Researcher: A histidine sits amid the helices of this site, with a ring that can both pack and hydrogen-bond. The target is a Spirosoma response regulator: MTASVTTPSTRSDRTFPILIIEDNPEHQVVMSYGLGQRFPQARPVFVQTTSEAVEYMQASSKNEAQAVRLILLDIYLPQPEIGWHLLTVLRHTYPRLPVIAISAYQTIEDVQRAYDLGVHSFIAKPLTTEQWINYFELLRVYWLETVTLPSDNRY

The starting minibinder is: NGEPLTAEEEKELLEEAFEVVKEMIEEYGIETKEEFEEQMAEYAEEEGLSESEIILYKYVFLVVINQ

Computed backbone of the complex, before any changes:
Amino acid sequence: MTASVTTPSTRSDRTFPILIIEDNPEHQVVMSYGLGQRFPQARPVFVQTTSEAVEYMQASSKNEAQAVRLILLDIYLPQPEIGWHLLTVLRHTYPRLPVIAISAYQTIEDVQRAYDLGVHSFIAKPLTTEQWINYFELLRVYWLETVTLPSDNRY
Amino acid sequence: NGEPLTAEEEKELLEEAFEVVKEMIEEYGIETKEEFEEQMAEYAEEEGLSESEIILYKYVFLVVINQ
Repeated sequence: MTASVTTPSTRSDRTFPILIIEDNPEHQVVMSYGLGQRFPQARPVFVQTTSEAVEYMQASSKNEAQAVRLILLDIYLPQPEIGWHLLTVLRHTYPRLPVIAISAYQTIEDVQRAYDLGVHSFIAKPLTTEQWINYFELLRVYWLETVTLPSDNRY
Repeated sequence: NGEPLTAEEEKELLEEAFEVVKEMIEEYGIETKEEFEEQMAEYAEEEGLSESEIILYKYVFLVVINQ
């Protein structure tokens, strides 16, 4: 018998797609390691450019199984104007999708600007592997185990 | 290299980009990224758009053409 019966899965059984916009490949490696340590359910998609981010969002929005649940956006890509433009497009186009802004620079103006554009939160970019590991543990507890997202079809 | 746009200025720029891109697609019958880039290059020169603004318009095109 080659046919299979697909059963409904619970929210806790599903992978958790996260789009991560980061132009530095060394930082991507550290993030990937930290996710593996504390958030193994995450399915990270790393893109290096804002163009890749827009293209990925367009393609993935048509496939519920691959729909992005959370965006981590490094504002400094490496030109900050481009990061701010991308944030604005994402918030306009996908208003239910939470975006966490990450920045090595935390001026009062940048923090206010990010919240005025509708980020979920604005955080200081972790500097060490251990800080990334701890951060991804917090992300797992909050986003996978605690919150309810609008695209949750199990209820 | 002036100061970054305010959030309101970003939203206004985005609104303008949507209007221009939609009008450009309709006026020139644009169906591909390459066709858009040809028209966009002329528009950007005429309006004096920065490189980052041109990139924003390209993002808006990808959004609009796939709606």

Modeller: That is the target's His85, which the binder meets with its first and third helices. Every structure and outcome here is computed, with no experimental check.

Researcher: If the binder differed only by Ser52 to Ile, Ile55 to Tyr and Leu56 to Ala, would predicted binding remain the same?

Modeller: No, it would fall sharply. In the third helix, Ser52 grazes the target's His85, Leu56 rests on it and Ile55 meets the target's Ile82. The variant has no reliable pose, so the cause is unclear. The starting design remains the current lead.

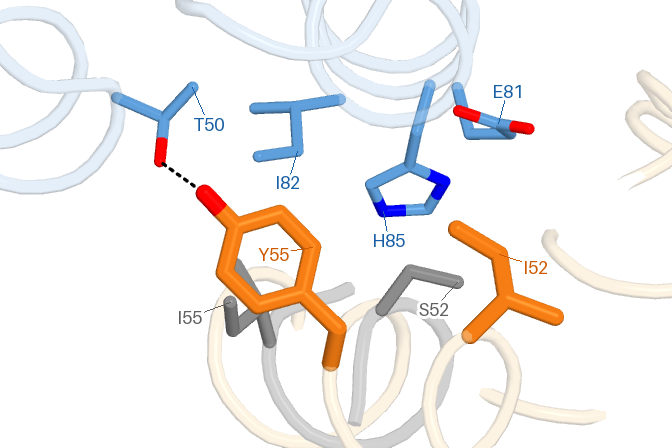
Ser52 to Ile and Ile55 to Tyr near target Ile82 and His85, with old side chains gray, new ones orange and target residues blue. Here and below, any dashes link polar atoms that lie close in one sampled model; the text counts only contacts that most of the models share.

Researcher: Do Glu10 to Lys and Asn66 to His lose or gain predicted affinity?

Modeller: They lose heavily, with no dependable pose. Glu10, in the first helix, hydrogen-bonds to the target's His85, while Asn66 only skims the target. A positive charge near the target's Arg113 may be unwelcome.

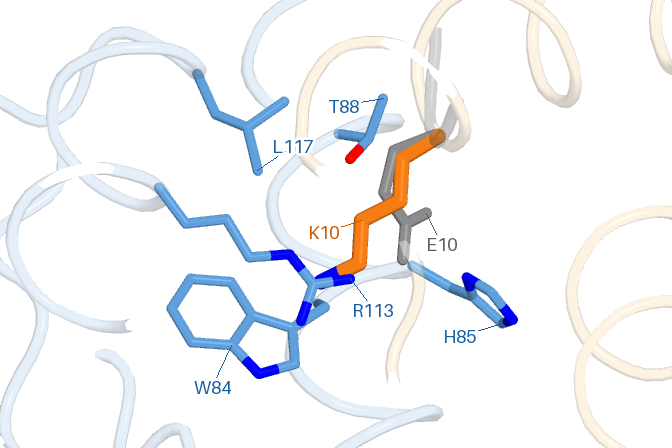
Glu10 to Lys, overlaid on the earlier pose, near target His85 and Arg113.

Researcher: Do Glu53 to Asn and Ile55 to Tyr reduce modelled binding?

Modeller: No, they increase it greatly, giving a new lead. Glu53 hardly reaches the target's His85, whereas Asn53 hydrogen-bonds to it. Tyr55 keeps the packing on the target's Ile82, whose backbone gains a hydrogen bond from binder Tyr59. The third helix seems better seated, though neither substitution can take sole credit.

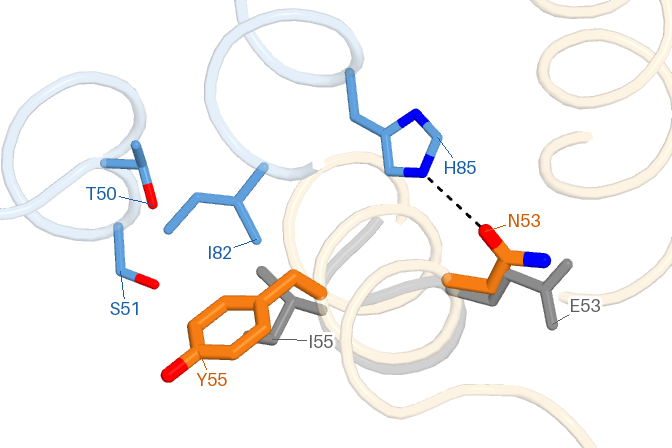
Ile55 to Tyr and Glu53 to Asn beside target Ile82 and His85.

Researcher: With Pro4 to Gln and Phe18 to Thr, would predicted binding stay the same?

Modeller: Yes, roughly, so the lead stands. In the opening loop, Gln4 trades a faint touch on the target's Arg113 for a hydrogen bond to its Asp110. Thr18 gives up the first helix's ring contact with the target's His92. These effects may cancel, or both be small.

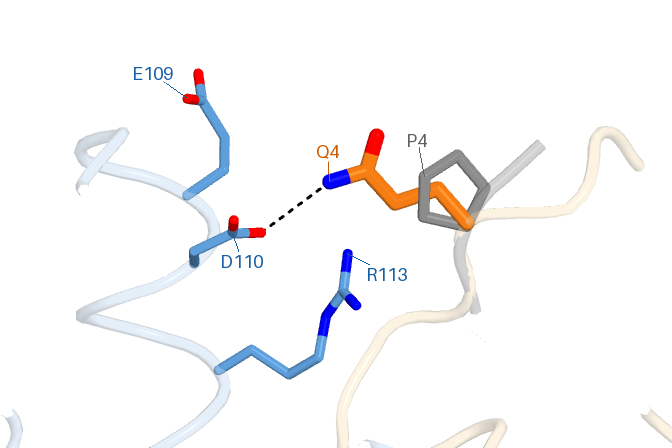
Pro4 to Gln near target Asp110 and Arg113.

Researcher: Is affinity expected to rise or fall with Glu8 to Lys, Ser52 to Ile and Leu56 to Ala?

Modeller: It falls steeply, and no convincing pose emerges. Glu8 has no stable target contact, so suspicion rests on the pair beside the target's His85, shared with the first round.

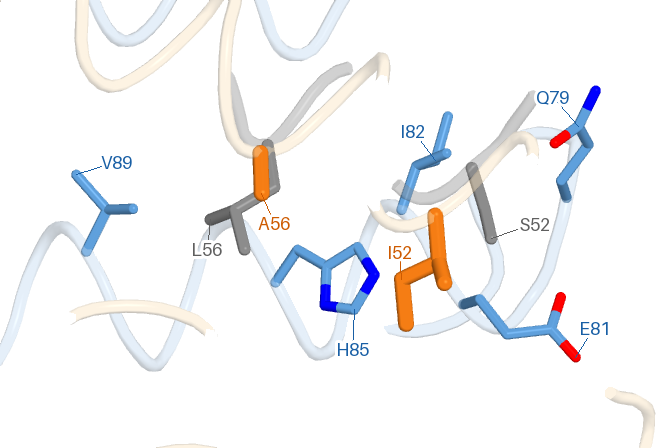
Ser52 to Ile and Leu56 to Ala, overlaid on the earlier pose, near target Ile82 and His85.

Researcher: Do Lys11 to Arg and Asn66 to Ser weaken predicted binding?

Modeller: No, it holds, and the lead is unchanged. Arg11 keeps the hydrogen bond to the target's Asp116 backbone but loses the packing on its Leu117. Ser66 stays against the target's Gln58 and adds a hydrogen bond. Both preserve the general chemistry, which may explain the tolerance.

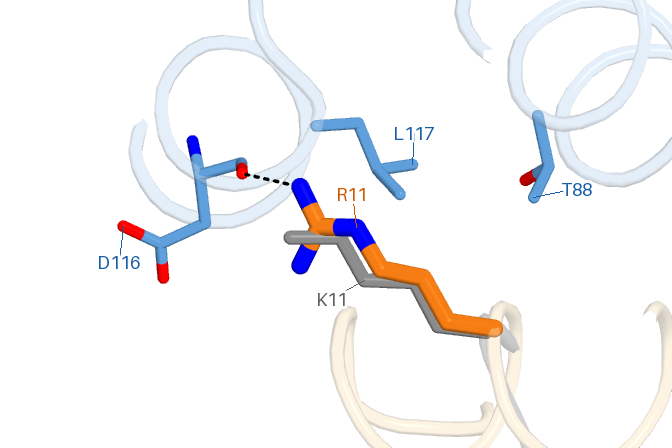
Lys11 to Arg beside target Asp116 and Leu117.

Researcher: Would Val63 to Gln and Asn66 to Trp leave computed binding where it is?

Modeller: No, it would drop a long way, leaving the pose uncertain. Late in the third helix, Val63 lies against the target's Thr93 and Asn66 against its Gln58. Either added polarity at 63 or bulk at 66 could disturb that fit.

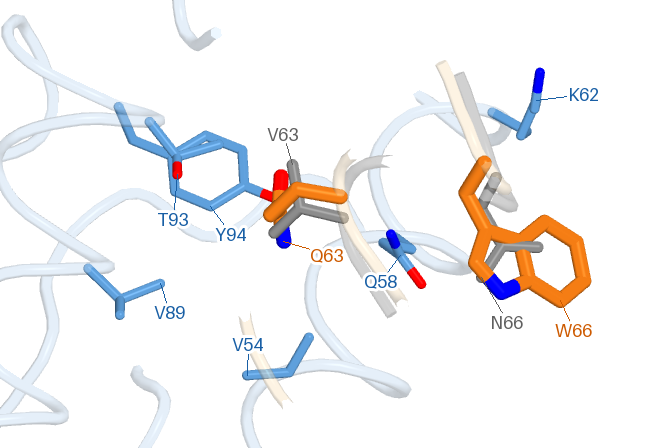
Val63 to Gln and Asn66 to Trp near target Gln58 and Thr93.

Researcher: Does a variant with Leu56 to Gln and Gln67 to Tyr lose or gain predicted affinity?

Modeller: It loses a great deal and has no trustworthy pose. The terminal Gln67 makes no lasting target contact, so the likelier cause is removing leucine's nonpolar fit against the target's His85.

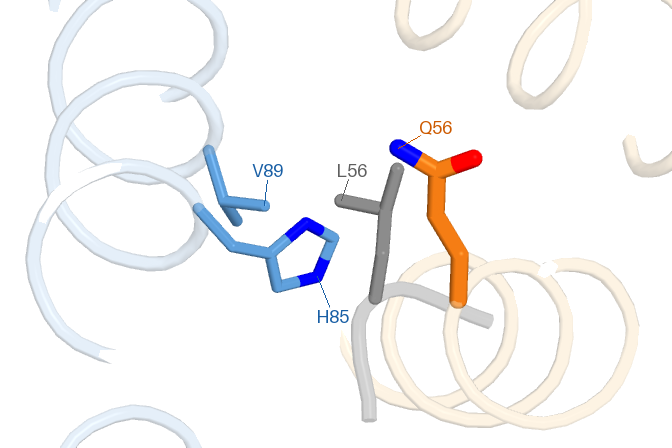
Leu56 to Gln near target His85 and Val89.

Researcher: Do Leu5 to Ile and Tyr59 to Trp reduce expected binding?

Modeller: Yes, they do, so the lead stays. Ile5 retains the loop's backbone hydrogen bond to the target's Arg113. Tyr59, midway along the third helix, hydrogen-bonds to the target's Thr50 and Ile82 backbone. Trp59 bonds to the target's Ser51 instead and leaves its Val89. The larger ring may fit this largely nonpolar patch less well.

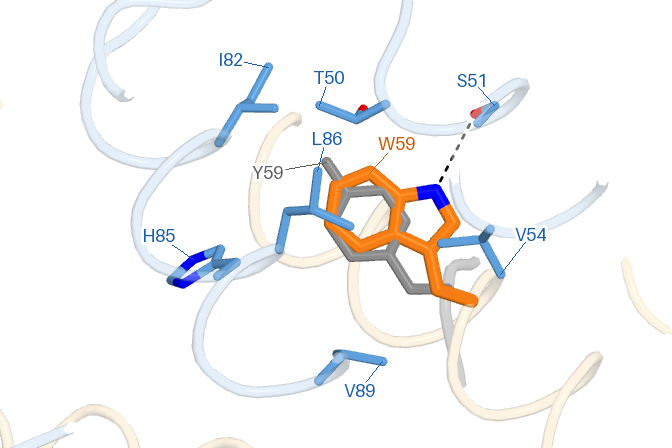
Tyr59 to Trp among target Thr50, Ser51, Ile82 and Val89.

Researcher: With Ala7 to Gly, Leu14 to Phe and Tyr55 to Lys, would modelled binding be unchanged?

Modeller: No, it would be far weaker, with no settled pose. Ala7 contacts the target's Asp116 and Leu117, Leu14 its Thr88, Val89 and His92, and Tyr55 its Ile82. Glycine could loosen the helix, phenylalanine could crowd its neighbours, and lysine brings charge to a nonpolar contact.

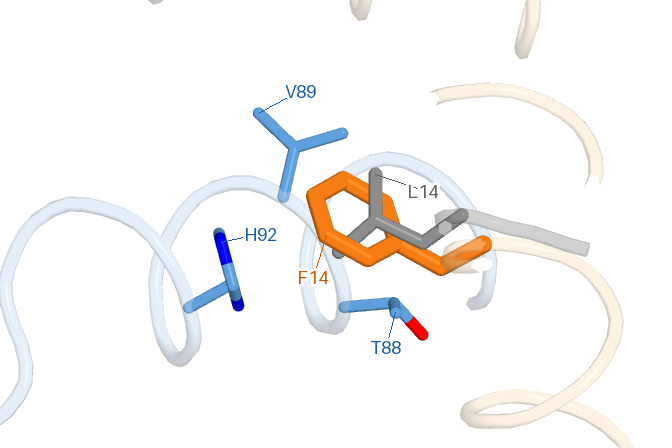
Leu14 to Phe near target Thr88, Val89 and His92.

Researcher: Is predicted affinity lost or gained with Glu10 to Asp, Leu14 to Val and Tyr59 to Leu?

Modeller: It is gained, and this becomes the current lead. Asp10 leaves the target's Trp84 and His85, forming a salt bridge with its Arg113 and packing on its Thr88 and Leu117. Val14 keeps leucine's partners. Leu59 sheds tyrosine's hydrogen bonds but still meets the target's Thr50, Val54 and Leu86.

Binder Ser52 replaces Asn53 in hydrogen-bonding to the target's His85, and binder Lys33 loses its salt bridge to the target's Glu55. The three shorter side chains may together let the helices settle more snugly.

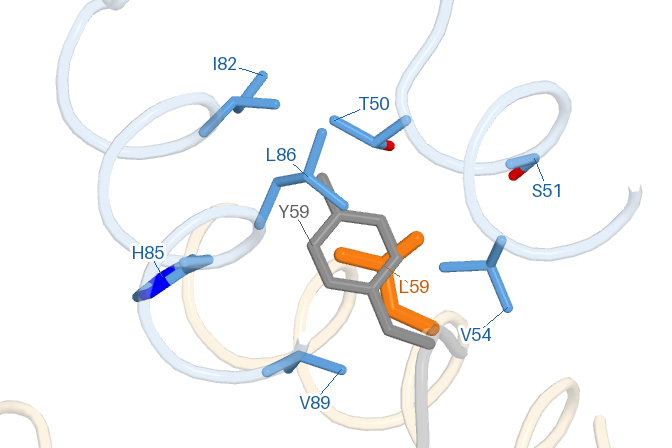
Tyr59 to Leu among target Thr50, Val54 and Leu86.

Researcher: Do Phe18 to Lys, Leu56 to Ala and Val60 to Met lower predicted binding?

Modeller: Yes, greatly. Lys18 and Ala56 only brush the target's His92 and His85, where their predecessors pack. Met60 makes firmer contact with the target's Val89, apparently too little compensation.

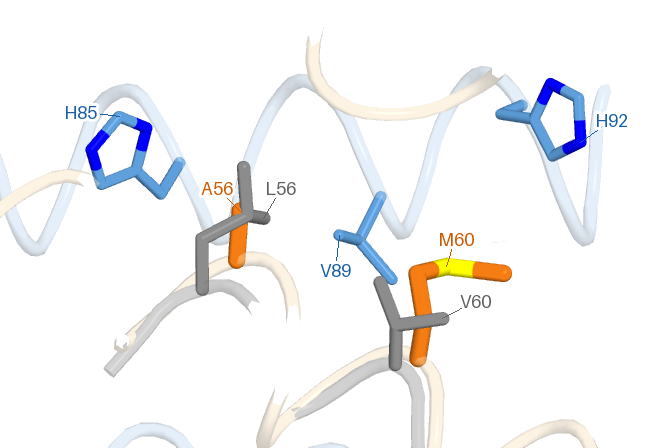
Leu56 to Ala and Val60 to Met near target His85 and Val89.

Researcher: Would computed binding stay level with Phe18 to Lys, Val21 to Thr and Ser52 to Ile?

Modeller: No, it would decline sharply. Ile52 packs against the target's Glu81, Ile82 and His85 but loses serine's hydrogen bonds, although binder Asn53 regains one. Lys18 hydrogen-bonds to the target's His92 instead of packing, and position 21 stays off the target. The new contacts seem poor replacements.

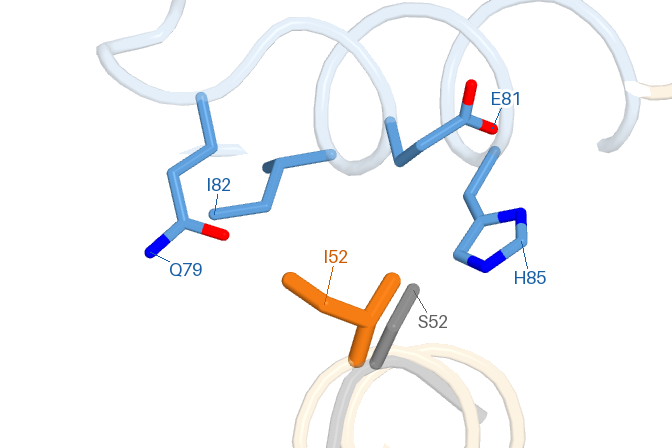
Ser52 to Ile beside target Glu81, Ile82 and His85.

Researcher: Do Asp10 to Asn, Leu13 to Phe and Phe18 to Trp gain or lose modelled affinity?

Modeller: They lose much of it. Neutral Asn10 turns the salt bridge with the target's Arg113 into a hydrogen bond. Phe13 loses a faint touch on the target's His85, and binder Ser52 loses a hydrogen bond there. Trp18 still packs on the target's His92. The missing charge is a plausible cause.

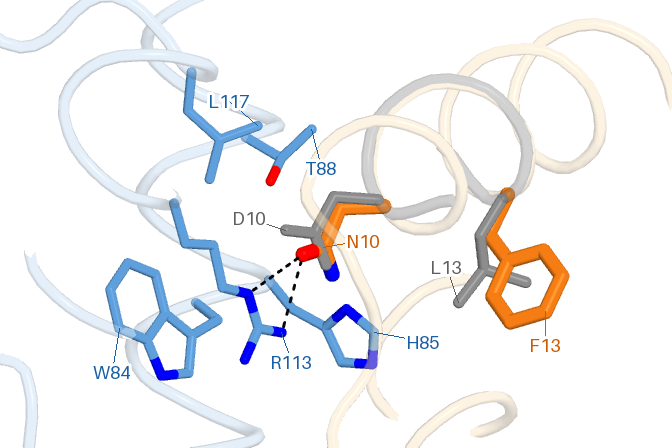
Asp10 to Asn and Leu13 to Phe near target His85 and Arg113.

Researcher: Do Asp10 to Phe, Leu56 to Ile and Asn66 to Pro reduce predicted binding?

Modeller: Yes, severely, and no credible pose remains. Phenylalanine cannot form the salt bridge to the target's Arg113, isoleucine changes the shape facing its His85, and proline may disrupt the helix beside its Gln58.

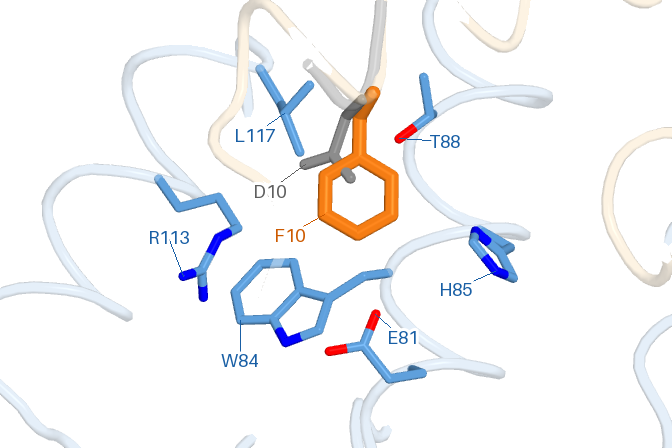
Asp10 to Phe near target Thr88, Arg113 and Leu117.

Researcher: If Phe18 to Lys and Glu35 to Gln were the only differences, would expected binding remain the same?

Modeller: No, it would decrease greatly. Position 35, in the second helix, stays clear of the target. Lys18 again hydrogen-bonds to the target's His92, while binder Val14 loses the target's Val89 and binder Ser52 loses a hydrogen bond. Since threonine is tolerated at 18, lysine itself may be the trouble, more than the missing ring.

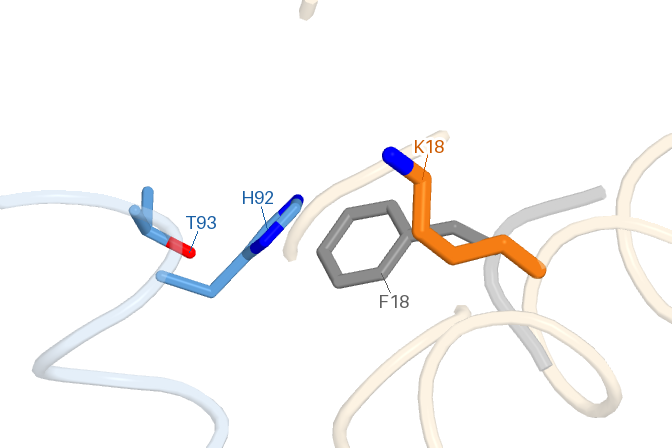
Phe18 to Lys beside target His92 and Thr93.

Researcher: Which design is best overall, and what does this target want?

Modeller: The current lead, carrying Asp10, Val14, Asn53, Tyr55 and Leu59, is predicted to bind far better than the start, with a confidently modelled interface: NGEPLTAEEDKELVEEAFEVVKEMIEEYGIETKEEFEEQMAEYAEEEGLSESNIYLYKLVFLVVINQ

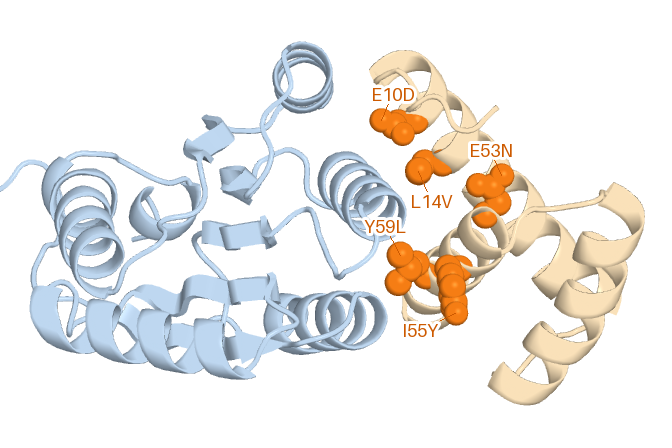
The final complex, with the target pale blue, the binder pale orange and side chains changed from the start as orange spheres.

The predictions favor an acid at binder position 10 near the target's Arg113, with Leu5's backbone, Ala7 and Lys11 engaging the stretch from Arg113 to Leu117. They favor modest aliphatic side chains at 14, against the target's Thr88, Val89 and His92, and at 59, against its Thr50, Val54 and Leu86. The target's His85 suits serine at 52 and leucine at 56, its Ile82 suits tyrosine at 55, and its Gln58 a small polar residue at 66.

They disfavor losing the acid at 10, lysine at 18, isoleucine at 52, replacing Leu56, and larger rings at 14, 59 or 66. Every round combines substitutions, so each of these preferences remains an inference.